The target is a DUF2507 domain-containing protein from Bacillales.

Target sequence: MKVTDQLSALLPTASIAYAERMNMPYLGYHLLRETLTQTLLGESESPILYWVGKNMGRKIPIQSANGIILPFIRLGLGQLDLLKESEQHLHYSLSHTIYPYMSQERLSRTLSLECGVIAGAIEEWQGKETLVQMELGQKGSVQIHVSF

Starting minibinder sequence: NDKEEEIQVKILLKILLQFVDDNGFDIDVILFLLKILKYLLQNALKDMEKDGDKNDEEKKEFIARLKRVIKILKRLEEELEEERKRRKRRRRQ

Computed backbone of the complex, before any changes:
């Protein structure tokens, strides 16, 4: 069976190849997500990140609720674990080593990107308007609830 | 606010170069990440402008903010490209 690269509609092929050779340092994630985007987006951070994420997610074809897990790892967005799947609801746990070191306020703003990516991918897969809600707990716990 | 944008570029450039210097990190990685971020934002902006028949004041504000961010990223990329060239010239000498 041929393997099709899930990211080819999102990013140029050369960019994917280069990114996967590159050893992204932990601090580079922090500079992009905490410093650069917060500084540049200001009060509009959450809604713009959510919209950008939906644009990205629509370009990541999936065929199941689990189909977004590998793209998340490859894009450095963290590890999703599918905890529950029902006819109109998905429940994921999202983890990343940096989350315990971030405030809930920062997580709620910056993780709008991840929520958008999930929403876009699920909407494209299911063909239904999708609502994604984030539940933040202590010590960087992140739960994602998807309704469609 | 061209002056505020240039102040932001100078601040961000200083932070990024300090990060490179402190960690022995190649500028090429920072440049790649900025180019990817810019590419994704440009695609999102293009899609927002296509869906523009709807007269939404909030959407117009998001578009304006995205355009400003992309402008700053282009300026930041230019400064980093120039610095990368300077560092490569020093290594050859």
């Amino acid at each position: 069976m041929k393997v099709t690269d899930q990211l080819s509609a999102l990013l140029p092929t050369a960019s994917i190849a280069y990114a996967e050779r590159m050893n992204m340092p932990y601090l580079g994630y922090h500079l992009l997500r905490e410093t650069l985007t917060q500084t540049l987006l200001g009060e509009s951070e959450s809604p713009i990140l959510y919209w950008v994420g939906k644009n990205m997610g629509r370009k990541i074809p999936i065929q199941s609720a689990n189909g977004i897990i590998l793209p998340f790892i490859r894009l450095g967005l963290g590890q999703l674990d599918l905890l529950k799947e029902s006819e109109q609801h998905l429940h994921y746990s999202l983890s990343h080593t940096i989350y315990p070191y971030m405030s809930q306020e920062r997580l709620s703003r910056t993780l709008s990107l991840e929520c958008g990516v999930i929403a876009g991918a699920i909407e494209e897969w299911q063909g239904k308007e999708t609502l994604v809600q984030m539940e933040l707990g202590q010590k960087g716990s992140v739960q994602i609830h998807v309704s469609f | 606010n061209d002056k505020e944008e240039e102040i932001q570029v100078k601040i961000l450039l200083k932070i990024l170069l300090q990060f490179v210097d402190d960690n022995g990190f190649d500028i090429d990685v920072i440049l790649f990440l900025l180019k990817i971020l810019k590419y994704l934002l440009q695609n999102a902006l293009k899609d927002m402008e296509k869906d523009g028949d709807k007269n939404d004041e909030e959407k117009k504000e998001f578009i304006a903010r995205l355009k400003r961010v992309i402008k700053i990223l282009k300026r930041l990329e230019e400064e980093l490209e120039e610095e990368r060239k300077r560092r490569k010239r020093r290594r050859r000498q």

All structures and effects described here come from computation, not from experiment.

## Mutant 1: V29A and Y39D

These two substitutions in the binder's second helix are predicted to diminish binding. Ala29 still reaches the target's Met22, but Asp39 loses the tyrosine's contact with target Pro12. Both remove nonpolar surface, so either could be responsible.

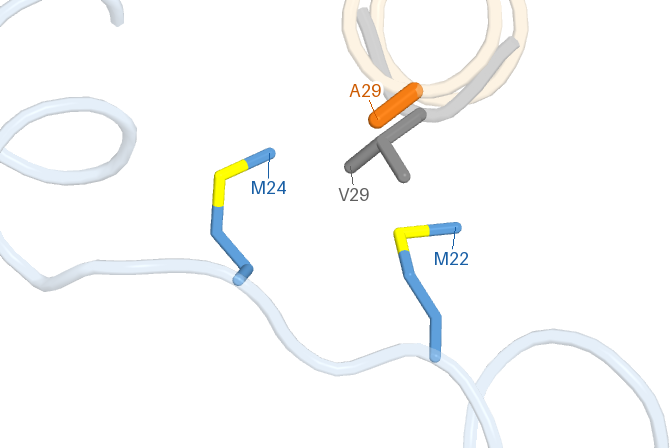
V29A beside target Met22 and Met24, with the old side chain gray, the new one orange and target residues blue. Each close-up shows one of several predicted models, with close polar atoms joined by dashes; only those that persist from model to model count as bonds in the text.

## Mutant 2: F32L and Y39L

With F32L and Y39L, both in helix 2, the mutant is expected to be a weaker binder. Leu39 keeps target Pro12, while Leu32 holds target Tyr18, Ala19 and Met22 but loses Ser15. Leucine may cover these surfaces less fully than an aromatic ring.

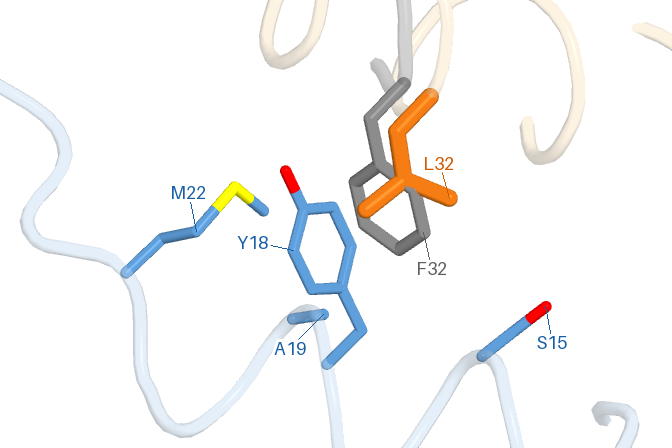
F32L with target Ser15, Tyr18, Ala19 and Met22.

## Mutant 3: L41F and R65F

Pairing L41F in helix 2 with R65F in helix 3 is predicted to diminish binding. Both rings touch the target's Leu41, and Phe65 adds target Ser44 while giving up arginine's hydrogen bond to the target backbone. The added contacts bring no benefit, perhaps because two rings crowd one patch.

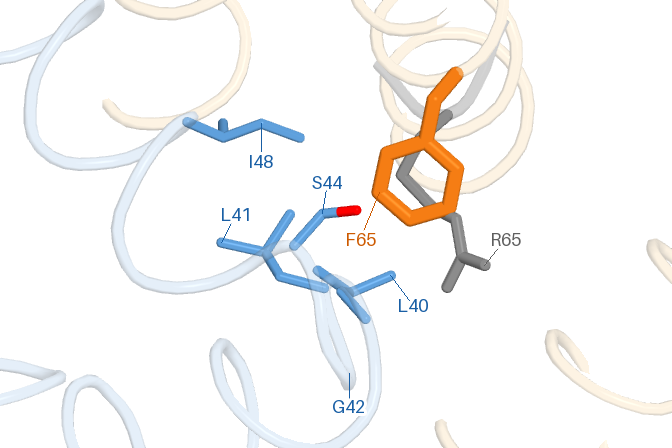
R65F near target Leu40, Leu41, Gly42, Ser44 and Ile48.

## Mutant 4: R65T

R65T alone is predicted to boost binding, and this mutant becomes the working design. Thr65 retains contact with target Ile48. The hydrogen bond to the backbone of target Leu41 goes, but binder Arg68 forms one to that of target Leu40. A compact, uncharged side chain may suit this nonpolar patch better.

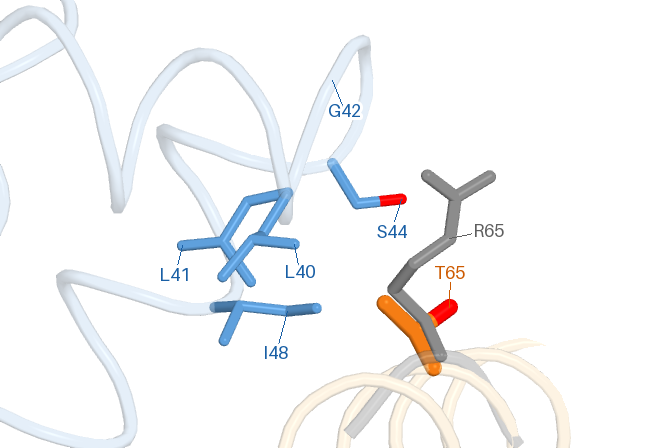
R65T near target Leu40, Leu41, Gly42, Ser44 and Ile48.

## Mutant 5: F25E and A44G

F25E, in the loop after helix 1, and A44G, in helix 2, yield what is expected to be a weaker binder. Glu25 still meets target Pro25. Gly44 loses alanine's contact with target Val52 and only grazes Trp51 and Asn55. Glycine could both leave a gap and loosen the helix.

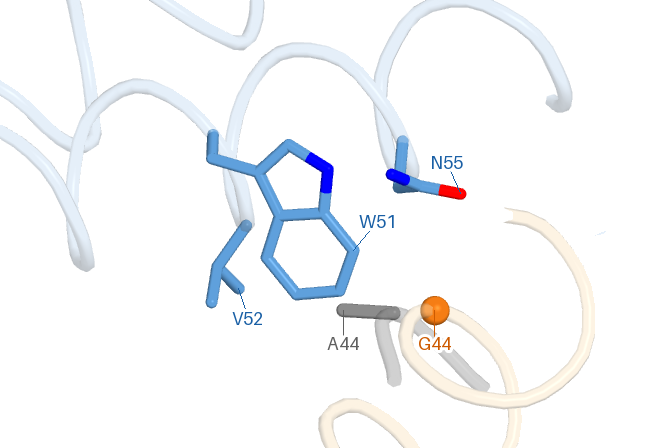
A44G opposite target Trp51, Val52 and Asn55.

## Mutant 6: F32Y and M48V

Combining F32Y and M48V in helix 2 is predicted to diminish binding sharply. Tyr32 keeps the phenylalanine's partners and adds a hydrogen bond to the backbone of target Ser15, while Val48 still touches target Trp51. These contacts do not explain the drop, though burying a hydroxyl or placing valine in a helix can be costly.

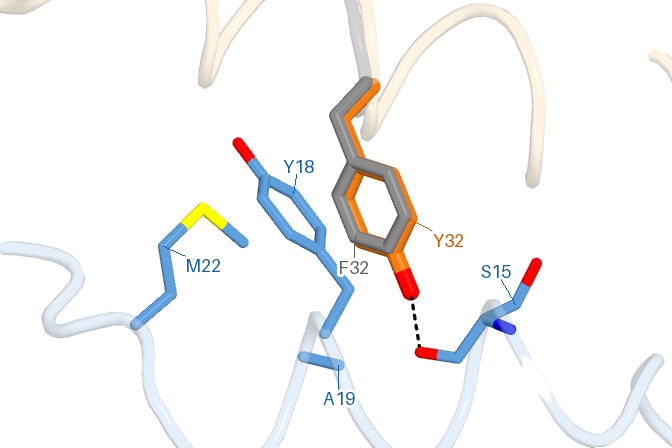
F32Y with target Ser15, Tyr18, Ala19 and Met22.

## Mutant 7: F25I and D47L

The mutant carrying F25I in the loop and D47L in helix 2 is expected to be a much weaker binder. Ile25 stays against target Pro25. Leu47 touches target Trp51 and Asn55, but cannot reproduce aspartate's hydrogen bond to Asn55 or salt bridge with target Lys59. Losing those polar links is a plausible cause.

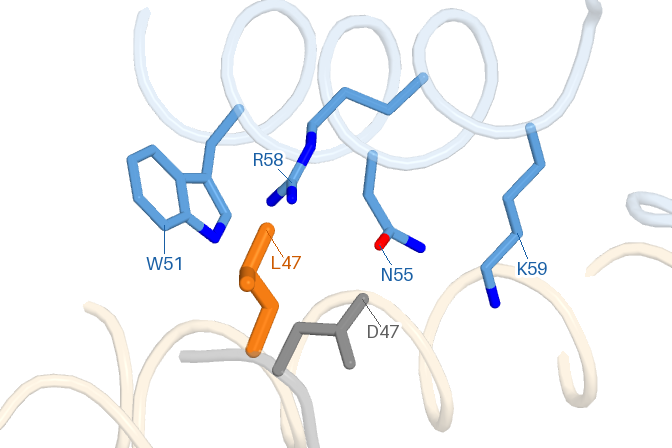
D47L among target Trp51, Asn55, Arg58 and Lys59.

## Mutant 8: L16F and L66M

Predicted binding is essentially unchanged by L16F in helix 1 and L66M in helix 3. Phe16 extends from target Leu31 to Leu36, and Met66 from target Ile48 to Trp51. Both keep their nonpolar character, and the extra reach offers no clear advantage, so neither is retained.

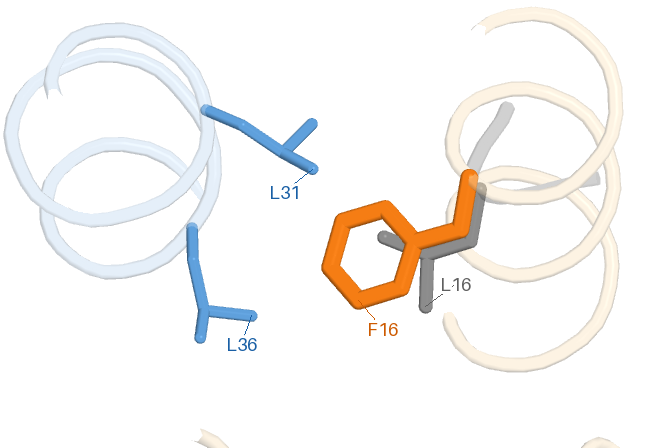
L16F beside target Leu31 and Leu36.

## Mutant 9: F32V and V69W

Together, F32V in helix 2 and V69W in helix 3 are predicted to diminish binding severely. The complex can no longer be modelled reliably, so the new contacts are unknown. Valine may underfill the site by target Tyr18, and tryptophan may be too bulky against target Leu40.

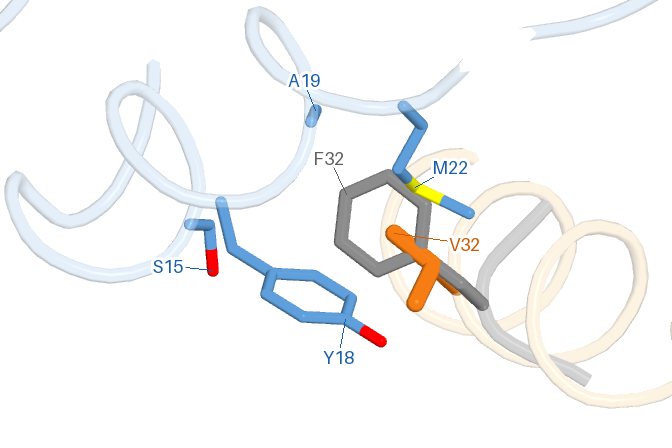
F32V with target Ser15, Tyr18, Ala19 and Met22.

## Mutant 10: F25T and D28V

With F25T in the loop and D28V in helix 2, the mutant is expected to bind about as well as the working design, which stays in place. Thr25 lets go of target Pro25, and Val28 just brushes target Tyr18, where aspartate had no lasting contact. The ring at binder position 25 appears dispensable.

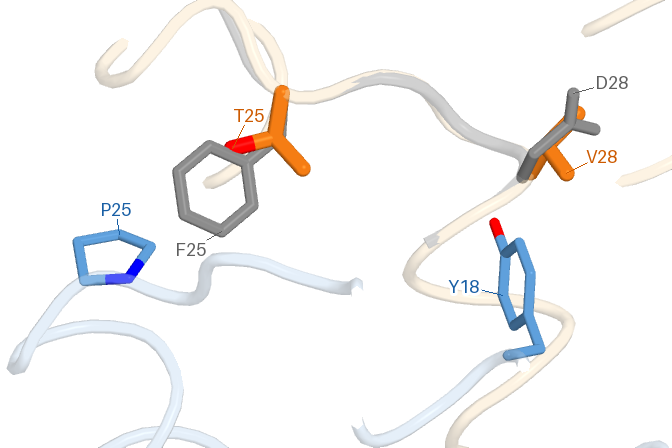
F25T and D28V near target Tyr18 and Pro25.

## Mutant 11: L33I and K88R

L33I in helix 2 and K88R in helix 3 make little difference to predicted binding and are set aside. Isoleucine meets target Met24 and Leu32 just as leucine does, and neither basic residue at position 88 engages the target consistently.

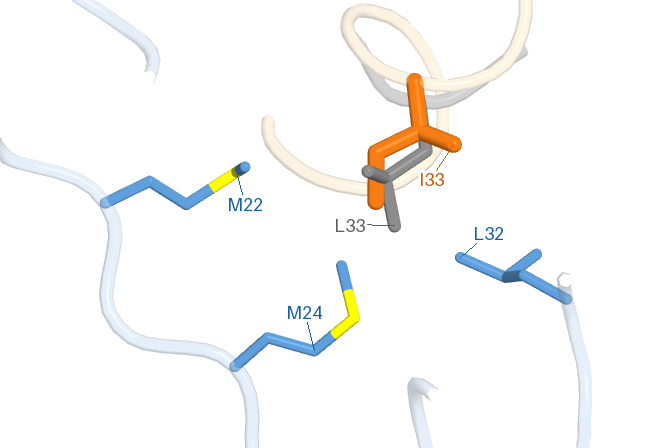
L33I beside target Met22, Met24 and Leu32.

## Mutant 12: E61K and F62M

Two neighboring substitutions in helix 3, E61K and F62M, give what is expected to be a stronger binder, and both enter the working design. Met62 keeps the ring's partners, target Pro47 and Ile48, while position 61 has no stable contact before or after. Elsewhere, binder Leu34 and Leu37 gain target Leu36, and the backbone of binder Ala44 hydrogen-bonds to target Trp51, though a few other contacts disappear. Flexible methionine may let the helices settle differently, or lysine may better suit the target's acidic Glu43.

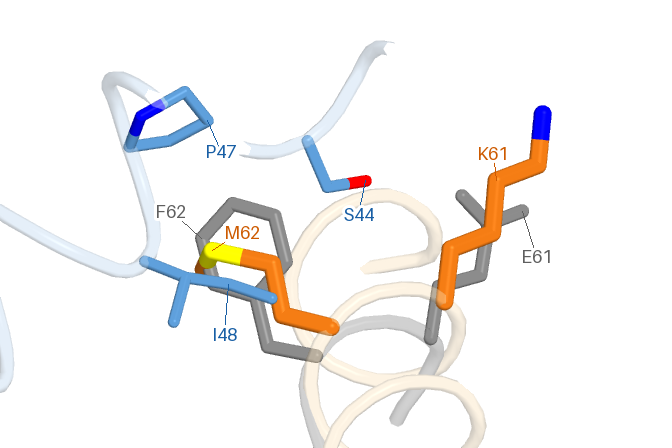
F62M and E61K near target Ser44, Pro47 and Ile48.

## Mutant 13: L40R

On its own, L40R in helix 2 is predicted to diminish binding. Arginine keeps the contact with target Met56 and adds a hydrogen bond to the backbone of target Leu10, but brings positive charge close to target Lys59. Repulsion in a largely nonpolar site probably outweighs the new bond.

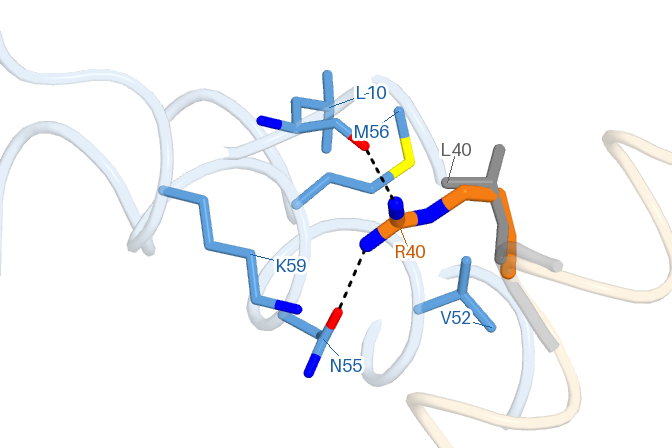
L40R among target Leu10, Val52, Asn55, Met56 and Lys59.

## Mutant 14: A44I and M48L

A much weaker binder is expected from A44I and M48L in helix 2. Leu48 still meets target Trp51, but Ile44 loses the backbone hydrogen bond to it, while touching target Val52 and Asn55. Binder Leu34 and Leu37 also lose target Leu36, suggesting that added bulk shifts the helix.

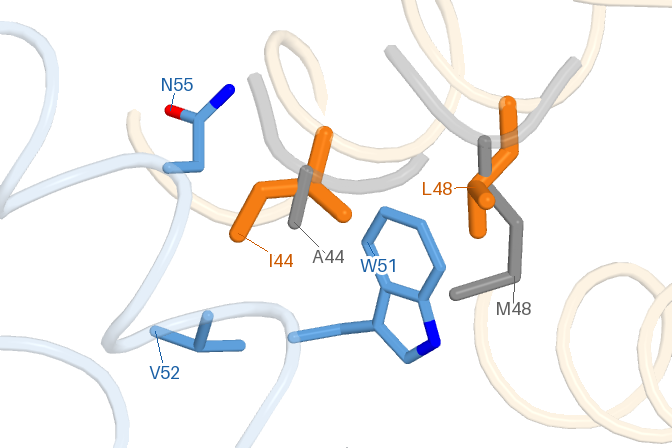
A44I and M48L opposite target Trp51, Val52 and Asn55.

## Mutant 15: L66T and R68L

Introducing L66T and R68L into helix 3 leaves predicted binding about level, and neither is kept. Thr66 only skims target Ile48, and Leu68 gives up the hydrogen bond to the backbone of target Leu40. Those contacts may be minor, or offset by new ones from binder Asp47 and Met48.

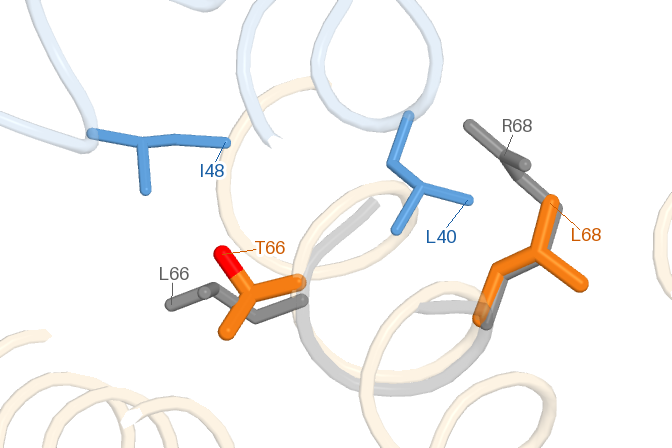
L66T and R68L near target Leu40 and Ile48.

## Mutant 16: L40V and A44S

The helix 2 pair L40V and A44S is predicted to diminish binding greatly. Val40 still touches target Met56, and Ser44 trades the backbone hydrogen bond to target Trp51 for a bond to Asn55. Binder Leu34 and Leu37 again lose target Leu36. Both new residues favor helices less than the originals, which may disturb the fit.

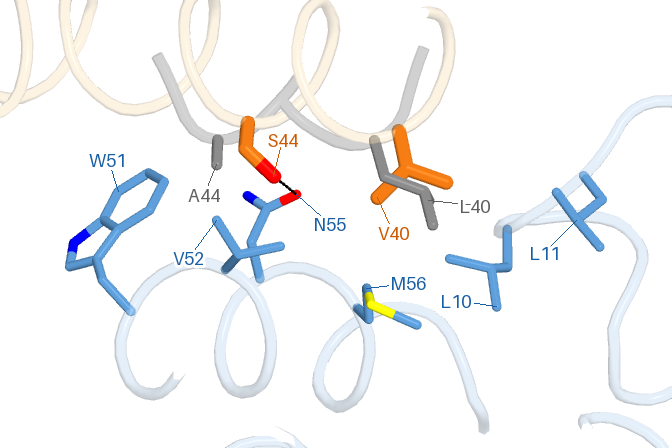
A44S and L40V with target Leu10, Leu11, Trp51, Val52, Asn55 and Met56.

## Mutant 17: N23F and F25M

N23F in helix 1 and F25M in the following loop are predicted to boost binding, and both join the working design. Phe23 offers target Leu27 a broader nonpolar face than asparagine does. Met25 lies against target Leu31, whereas the old ring meets target Pro25, Leu27 and Gly28. The pair may cover these leucines better, though their contributions cannot be separated.

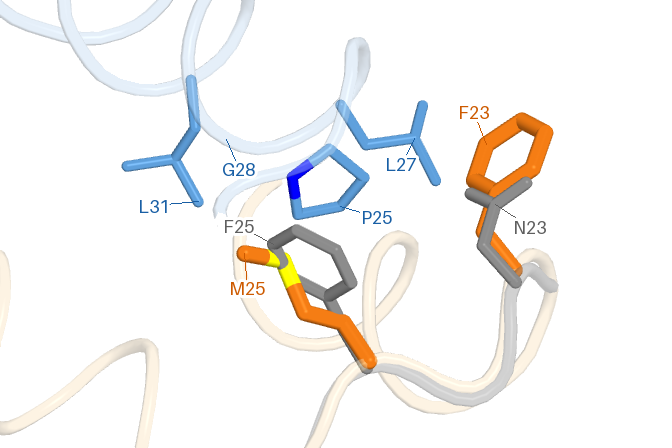
F25M and N23F beside target Pro25, Leu27, Gly28 and Leu31.

## Mutant 18: L33V and L37W

No appreciable change in binding is predicted for L33V and L37W in helix 2, so they are left out. Val33 keeps target Leu32 but loses Met24. Trp37 keeps target Thr37 and exchanges Leu36 for Arg33, Leu49 and Leu113. Its longer reach may be balanced by contacts lost at target Leu27 and Leu31.

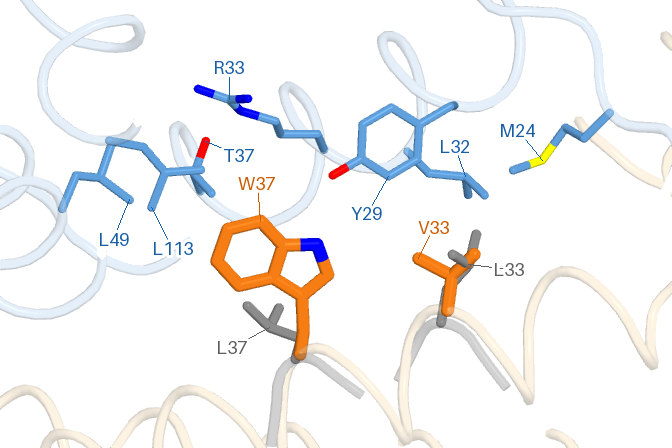
L37W and L33V with target Met24, Tyr29, Leu32, Arg33, Thr37, Leu49 and Leu113.

## What the predictions favor

The best design is mutant 17, which carries N23F, F25M, E61K, F62M and R65T and is expected to be a much stronger binder than the starting design.

Final sequence: NDKEEEIQVKILLKILLQFVDDFGMDIDVILFLLKILKYLLQNALKDMEKDGDKNDEEKKKMIATLKRVIKILKRLEEELEEERKRRKRRRRQ

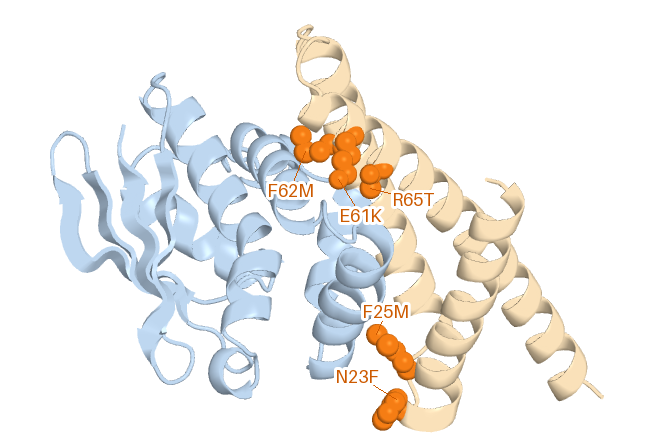
The final complex, with the target pale blue, the binder pale orange and side chains that differ from the start as orange spheres.

The predictions favor a broad nonpolar face spanning all three binder helices. Binder Leu16, Phe19, Phe23 and Met25 cover target Leu27 and Leu31. On helix 3, flexible Met62 and compact Thr65 meet target Ile48, and Val69, Ile72 and Leu73 gather around target Leu40.

Helix 2 looks the most demanding. The modelled preference is for phenylalanine at position 32 by target Tyr18, tyrosine at 39 by target Pro12, leucine at 40 by target Met56, and alanine at 44 and methionine at 48 by target Trp51. Every mutant altering these positions is predicted to bind more weakly, although only L40R is tested alone.

Charge appears to help where it finds an opposite partner: in the final model, binder Asp47 pairs with target Arg58, and binder Lys61 with target Glu43. The predictions argue against positive charge at binder position 40, removing the acid at 47, resizing Ala44, and adding bulk or hydrogen bonds merely to gain contacts.